# Nanobody design against a Sphingomonadales polyketide cyclase

Target polyketide cyclase: MVEETVFAAPISQLRIWSLLSDLPTYRQWHPHYRFMRRCQKGCHAQMSRLFFNWRRIRMWVKIESEEKPRVFGWTSKLSSLCRINERYVIVPTQGGADIQHIVEFKGVLGEIAGRLSRREIREEMAQQDAALLKALKKQTLRPPRGKGQLKLVPASTRRRTND

Starting nanobody (VHH): QVQLQESGGGLVQAGGSLRLSCAASGNLDNLIVTGWYRQAPGKEREFVAGIFVGGLRIYADSVKGRFTISRDNAKNTVYLQMNSLKPEDTAVYYCAVELNDETSYPGPHRYWGQGTQVTVSS

Computed backbone of the complex, before any changes:
Amino acid sequence: MVEETVFAAPISQLRIWSLLSDLPTYRQWHPHYRFMRRCQKGCHAQMSRLFFNWRRIRMWVKIESEEKPRVFGWTSKLSSLCRINERYVIVPTQGGADIQHIVEFKGVLGEIAGRLSRREIREEMAQQDAALLKALKKQTLRPPRGKGQLKLVPASTRRRTND
Amino acid sequence: QVQLQESGGGLVQAGGSLRLSCAASGNLDNLIVTGWYRQAPGKEREFVAGIFVGGLRIYADSVKGRFTISRDNAKNTVYLQMNSLKPEDTAVYYCAVELNDETSYPGPHRYWGQGTQVTVSS
Repeated sequence: MVEETVFAAPISQLRIWSLLSDLPTYRQWHPHYRFMRRCQKGCHAQMSRLFFNWRRIRMWVKIESEEKPRVFGWTSKLSSLCRINERYVIVPTQGGADIQHIVEFKGVLGEIAGRLSRREIREEMAQQDAALLKALKKQTLRPPRGKGQLKLVPASTRRRTND
Repeated sequence: QVQLQESGGGLVQAGGSLRLSCAASGNLDNLIVTGWYRQAPGKEREFVAGIFVGGLRIYADSVKGRFTISRDNAKNTVYLQMNSLKPEDTAVYYCAVELNDETSYPGPHRYWGQGTQVTVSS
């Protein structure tokens, strides 16, 4: 199950990618996600996520950044039967860029959960897209950088799952 | 650490009803899903019903309309109301929870109950 939005921004592809990949700043602009920590090795970060205005859950996500500056995203293993991939595809235009925001539910329960929650997902994505545009426009005012760096966590402090 | 205790299994005639209970104890602060699985003799364990974080209820097609999952958050207890039981529903029923906390890498921890036998006679 895939949900997506497309919107334009009067901001360059590289600047959009730079904001999306600046994980410490999410607490300042993103309505639902905060990044708490990241691993010293590998591509994982700890996300604090608000679900449907009800409950905030902390989870590890795998950061997906293989196509800088075109694509940025992450994959959440919400459960053993439910994975969520969320990504932004950024296409340059004459006036800035087009942003495609994609949320994909994978796995047996993920497909069902995604379909049953489609309205709520669309509502959350609309809020996230509006917040992203607002943050991008403010970024041209040169906000402070380097503040709020994520805490690094050595690999040896993580627990293995037995599943 | 989480512990799960199932109850409510037994022998029932086809068309009858049973209510399974699963009491959870331990640290449940980061609960993502609570669910029921079943395993018939010689078969793989299969998903029956679950409650996701945010309250979304999901059922396997084979039980949809006959089974109802519910939760009492105050008691940390999940119920499976099983109606219109068929001989094909005969299995050991397992409660499971998945948690995703700050130490759950690369994904959630799953905990299983001991199981409760459900037998549906013709």

The site spans helical and strand surfaces of the target. The binder's CDR2 and framework Phe47 meet the hydrophobic helix residues Leu109, Ile112, Ala113 and Leu116. CDR1 rests against target Ile57 and Leu78, while CDR3 reaches across His44, Trp60 and Lys77 to Ser80, and out to Arg159 in the target's C-terminal tail. Residues are numbered sequentially along each chain, without an antibody scheme. All structures and binding outcomes here are computed predictions, and none has been measured.

Each round alters the baseline, which is the best design so far and at first the starting nanobody.

1. The first round combines T103G and S104T in CDR3. Binder Thr103 lies against target Arg159, their backbones hydrogen-bonded, and Ser104 grazes target Trp60. The pair is predicted to be tolerated, with no gain, so the baseline stays. Gly103 has no stable contact, but Thr104 makes a backbone hydrogen bond to Trp60 and binder Glu102 gains a salt bridge to target Arg58. Losses and gains may cancel.

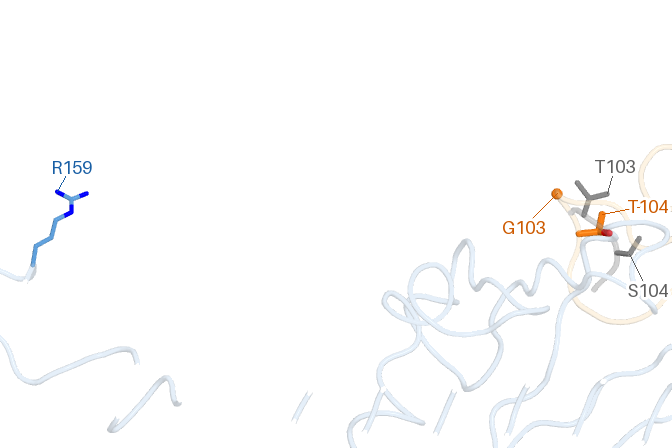
T103G and S104T beside target Arg159, with old side chains gray, new ones orange and target residues blue. Throughout, dashed lines are the polar contacts of just the one model drawn; some don't hold up in repeat predictions, and the text doesn't count them.

2. T103I puts a hydrophobic side chain on the same residue, the partner of target Arg159. Predicted binding is about level, and the change is not kept. Ile103 only brushes target Arg158 and Arg159, and binder Tyr105 loses its hydrogen bond to target His44 and its packing against Arg158. These contacts apparently contribute little.

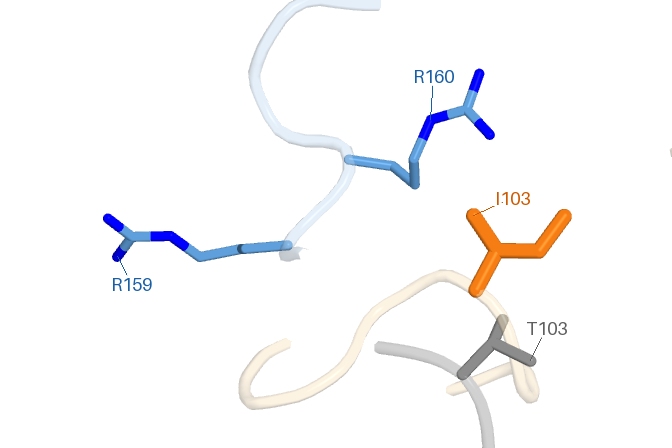
T103I with target Arg159 and Arg160.

3. N30K replaces a CDR1 asparagine in light contact with target Arg55 and Arg58. The variant is predicted to bind worse and is dropped. It cannot be placed reliably on the target, possibly because the two arginines repel the added positive charge.

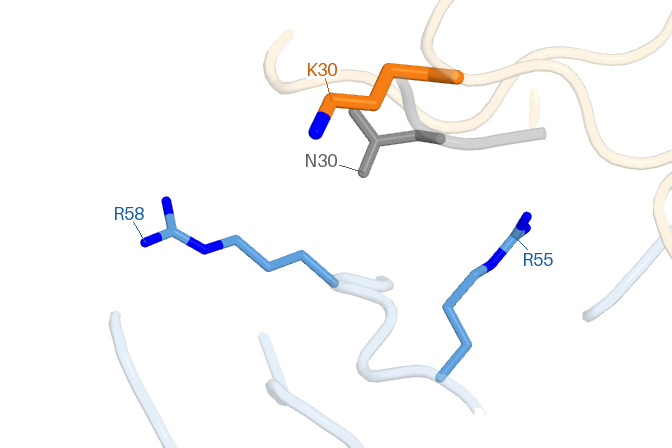
N30K with target Arg55 and Arg58.

4. L28E puts an acid in place of a CDR1 leucine that skims target Arg55. The calculation disfavors it, and Leu28 stays. No dependable binding mode emerges, despite the chance of pairing opposite charges. The contacts do not explain this, though the leucine may help shape its loop.

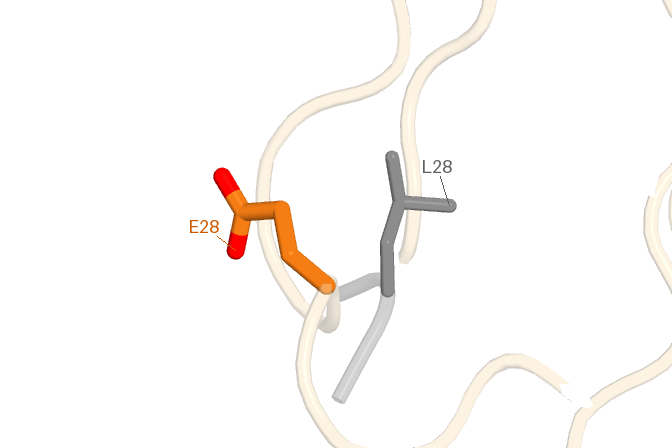
L28E, with no target residue near enough to draw.

5. N30R and S104D come together. Binder Asn30 lightly touches target Arg55 and Arg58, as Ser104 does target Trp60. The pair is predicted to be severely damaging and is discarded. The binder's placement becomes uncertain. Repulsion at position 30 would fit round 3, but the share of each change is unknown.

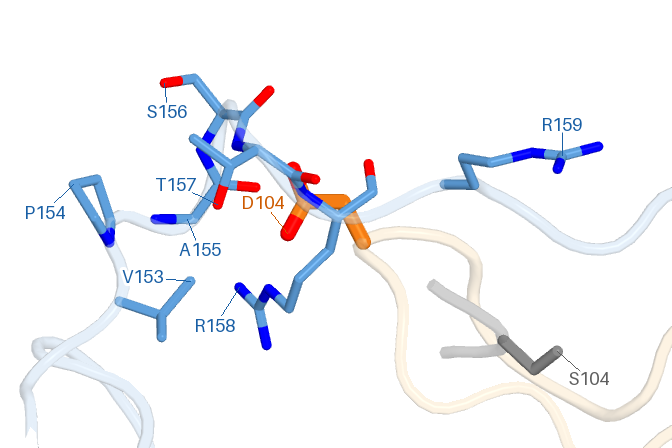
S104D, with the variant laid onto the earlier design's pose, beside target Val153 through Arg159.

6. F52L shrinks a CDR2 residue that rests against target Leu109. It is predicted to diminish binding, so Phe52 stays. Leu52 makes only marginal contact with target Ala113, suggesting that the aromatic ring better fills the space beside the helix.

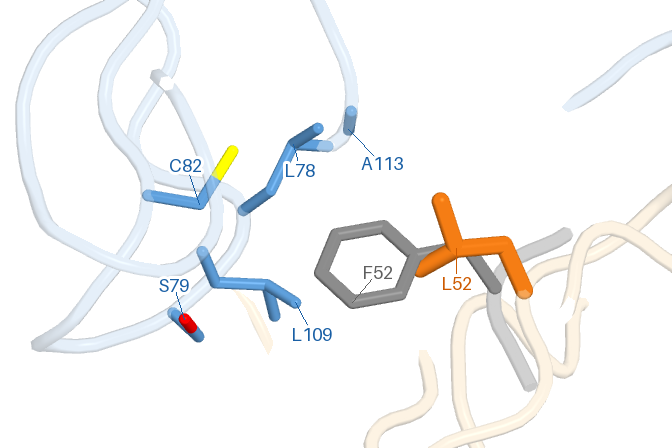
F52L with target Leu78, Ser79, Cys82, Leu109 and Ala113.

7. R110Y replaces a CDR3 arginine that hydrogen-bonds to target Ser80. The variant is predicted to bind far worse and is rejected. The calculation finds no reliable arrangement for the complex. A rigid ring may be unable to reproduce the reach and hydrogen bonding of arginine.

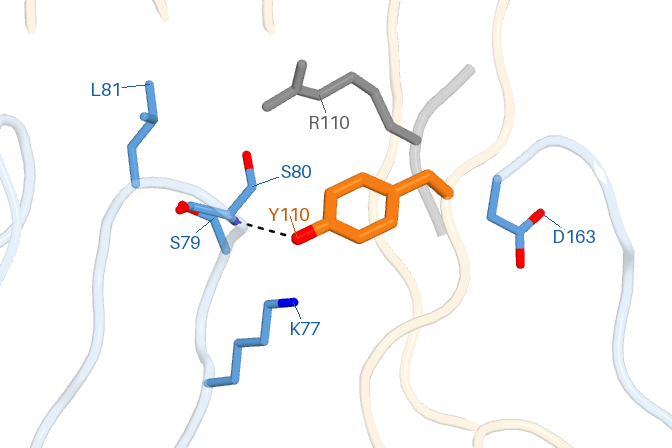
R110Y with target Lys77, Ser79, Ser80, Leu81 and Asp163.

8. H109A trims a CDR3 histidine that just reaches target Arg159 and Thr161. It is predicted to be neutral, and the baseline is unchanged. Ala109 keeps a faint contact with Thr161, so the ring seems dispensable.

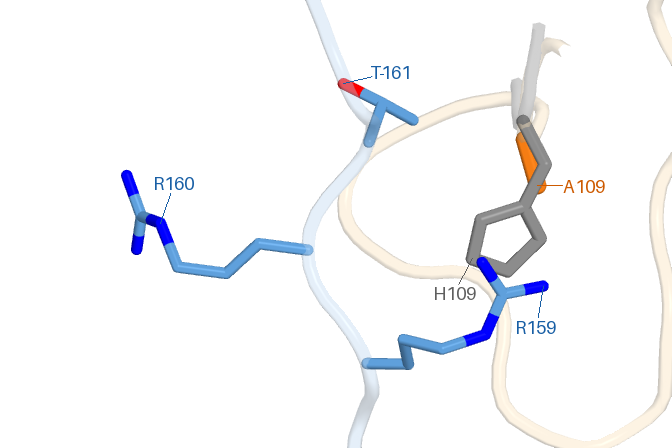
H109A with target Arg159, Arg160 and Thr161.

9. L56Q makes a CDR2 residue polar where it nestles against target Ala113 and Leu116. The change is disfavored by the calculation and is not kept. The binder no longer has a well-defined position, probably because an amide is a poor partner for this hydrophobic surface.

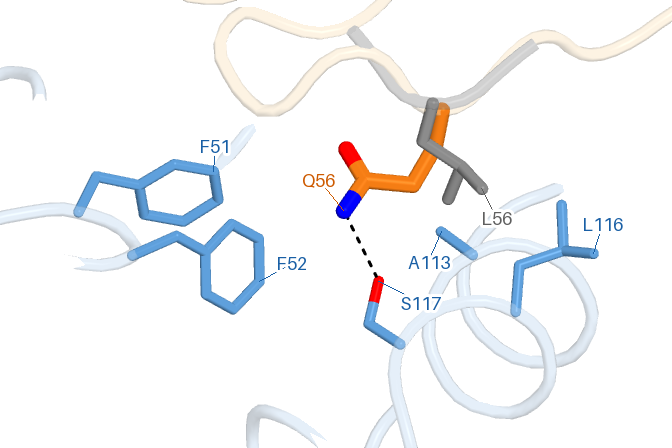
L56Q with target Phe51, Phe52, Ala113, Leu116 and Ser117.

10. T103S removes a methyl group from the binder threonine beside target Arg159. It is predicted to bind about as well, and Thr103 stays. Ser103 merely grazes target Thr157, and binder Tyr105 comes away from target Arg158. Again, contact with the tail appears to matter little.

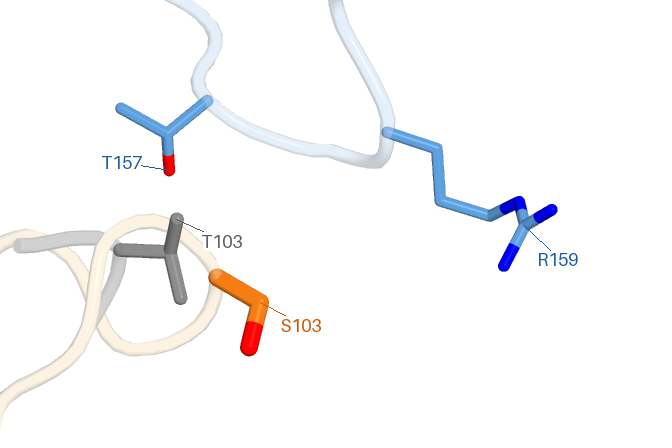
T103S with target Thr157 and Arg159.

11. I32W is paired with H109Q. Binder Ile32, in CDR1, sits against target Ile57 and Leu78, while His109 brushes the target's tail. The pair is predicted to be damaging and is dropped. No trustworthy pose results. Since alanine is tolerated at 109, crowding by tryptophan is the likelier cause, although neither change is tested alone.

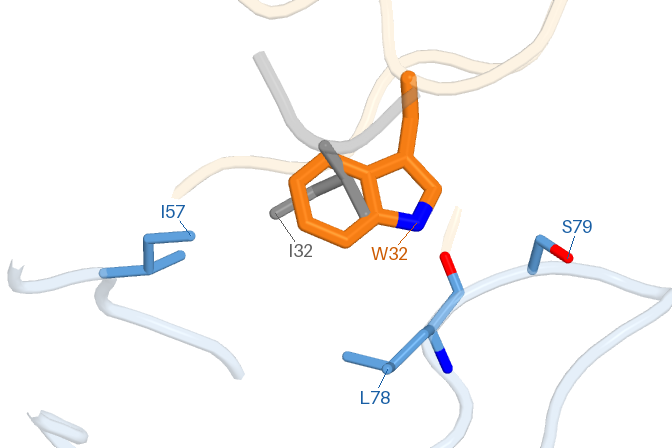
I32W with target Ile57, Leu78 and Ser79.

12. P106E places an acid in CDR3 where proline makes slight contact with target Lys77. It is predicted to boost binding and enters the baseline. Glu106 forms a salt bridge with Lys77 and a hydrogen bond to target His44. Binder Tyr105 trades its earlier hydrogen bond to His44 for a backbone one, and Pro108 loses its packing against Lys77. The new charge pair probably outweighs that loss.

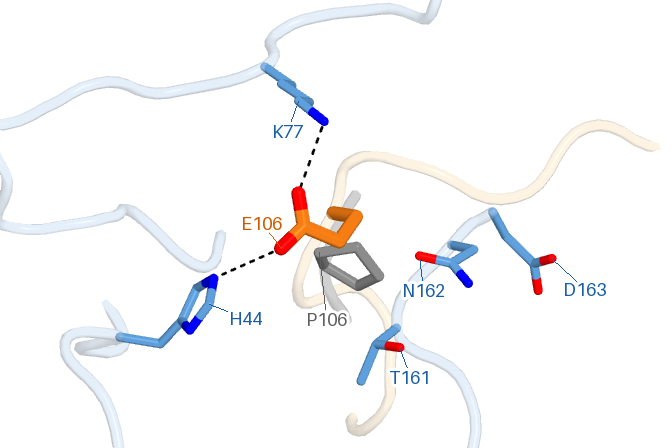
P106E with target His44, Lys77, Thr161, Asn162 and Asp163.

13. E98D and Y105P both alter CDR3. In the baseline, binder Glu98 lies against target Ser79 and hydrogen-bonds to Ser80, while Tyr105 covers target Cys39, His44 and Trp60. The pair is favored by the calculation, and both changes are carried forward. Asp98 hydrogen-bonds to Ser79, and Pro105 keeps the tyrosine's three packing partners. The binder shifts: framework Tyr37 meets target Leu81, and Phe47 gains target Val108 and Ile112. In exchange, binder Asn30, Ile32 and Val53 lose contacts with target Arg58, Ile57 and Phe51, respectively. Broader framework packing may explain the gain, but neither change can take sole credit.

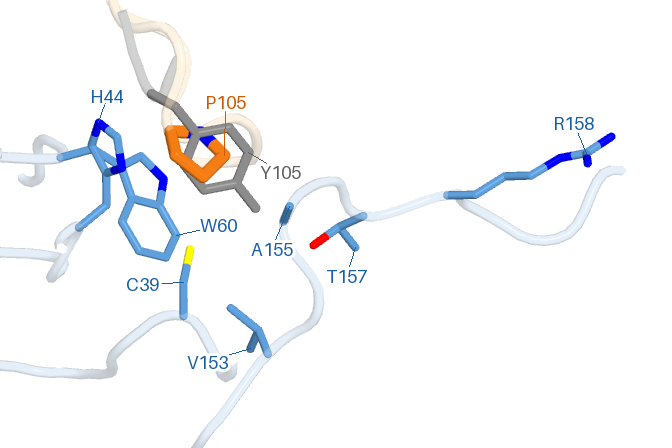
Y105P with target Cys39, His44, Trp60 and nearby tail residues.

14. G54N in CDR2 accompanies the reversion D98E. Binder Gly54 scarcely reaches target Trp54, and Asp98 hydrogen-bonds to target Ser79. The variant is predicted to bind worse, so the baseline holds. Asn54 rests on Trp54, and binder Glu98 and Arg110 hydrogen-bond to target Ser80, but Phe47 loses target Ile112 and Pro108 loses target Leu78. The longer acid may gain hydrogen bonds at the expense of packing, though the asparagine could also be responsible.

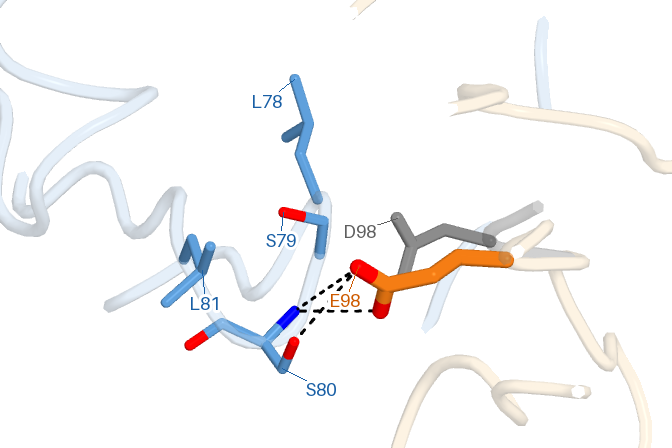
D98E with target Leu78, Ser79, Ser80 and Leu81.

15. G54T alone changes the binder glycine at the edge of target Trp54. It is predicted to be advantageous and joins the baseline. Thr54 sits against the tryptophan, likely adding buried surface without disturbing other contacts. Asparagine also reaches Trp54 in round 14, but the second change there prevents a direct comparison.

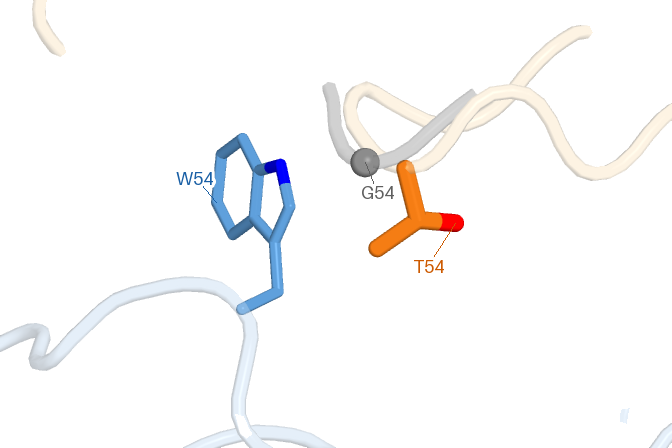
G54T with target Trp54.

16. T103D adds an acid where binder Thr103 now only skims target Trp60. It is predicted to be tolerated without benefit and is not adopted. Asp103 forms a salt bridge with target Arg37, which perhaps only repays the cost of stripping water from the charges.

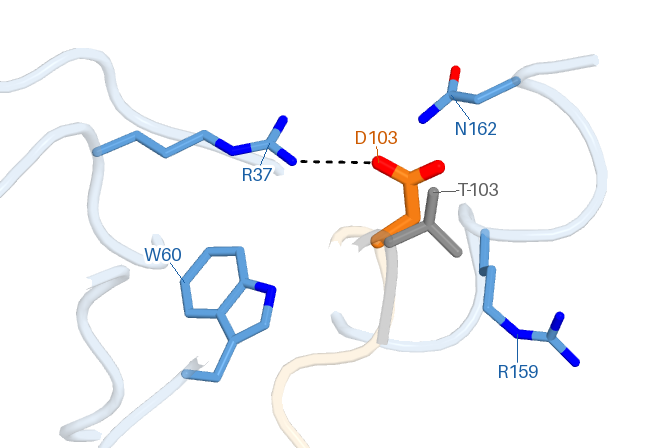
T103D with target Arg37, Trp60, Arg159 and Asn162.

The best design carries G54T, E98D, Y105P and P106E. It is predicted to bind far better than the starting nanobody, and its interface is modelled with confidence.

Final nanobody: QVQLQESGGGLVQAGGSLRLSCAASGNLDNLIVTGWYRQAPGKEREFVAGIFVTGLRIYADSVKGRFTISRDNAKNTVYLQMNSLKPEDTAVYYCAVDLNDETSPEGPHRYWGQGTQVTVSS

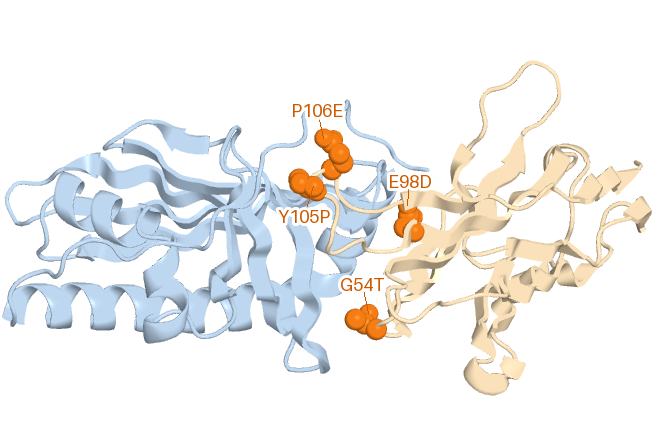
The final complex, with the target pale blue, the binder pale orange and side chains that differ from the start as orange spheres.

The predictions favor a binder that covers the target's helix from Val108 to Leu116 with hydrophobic side chains, here Phe47, Phe52, Leu56 and Ile58. Binder Ile32 and Tyr37 extend this surface to target Leu78 and Leu81, while the compact, branched Val53 and Thr54 meet target Trp54.

In CDR3, they favor Asp98 together with Pro105. Asp98 and Arg110 hydrogen-bond to target Ser79, and the proline fits against target Cys39, His44 and Trp60. Glutamate is preferred to proline at binder position 106, although its salt bridge is not among the final model's main contacts. Binder positions 103 and 109 tolerate the single changes tried but gain nothing from them.

The predictions argue against a positive charge at binder position 30, glutamate at 28, leucine at 52, glutamine at 56, probably tryptophan at 32, and especially tyrosine in place of Arg110. An extra hydrogen bond or salt bridge does not by itself ensure better predicted binding.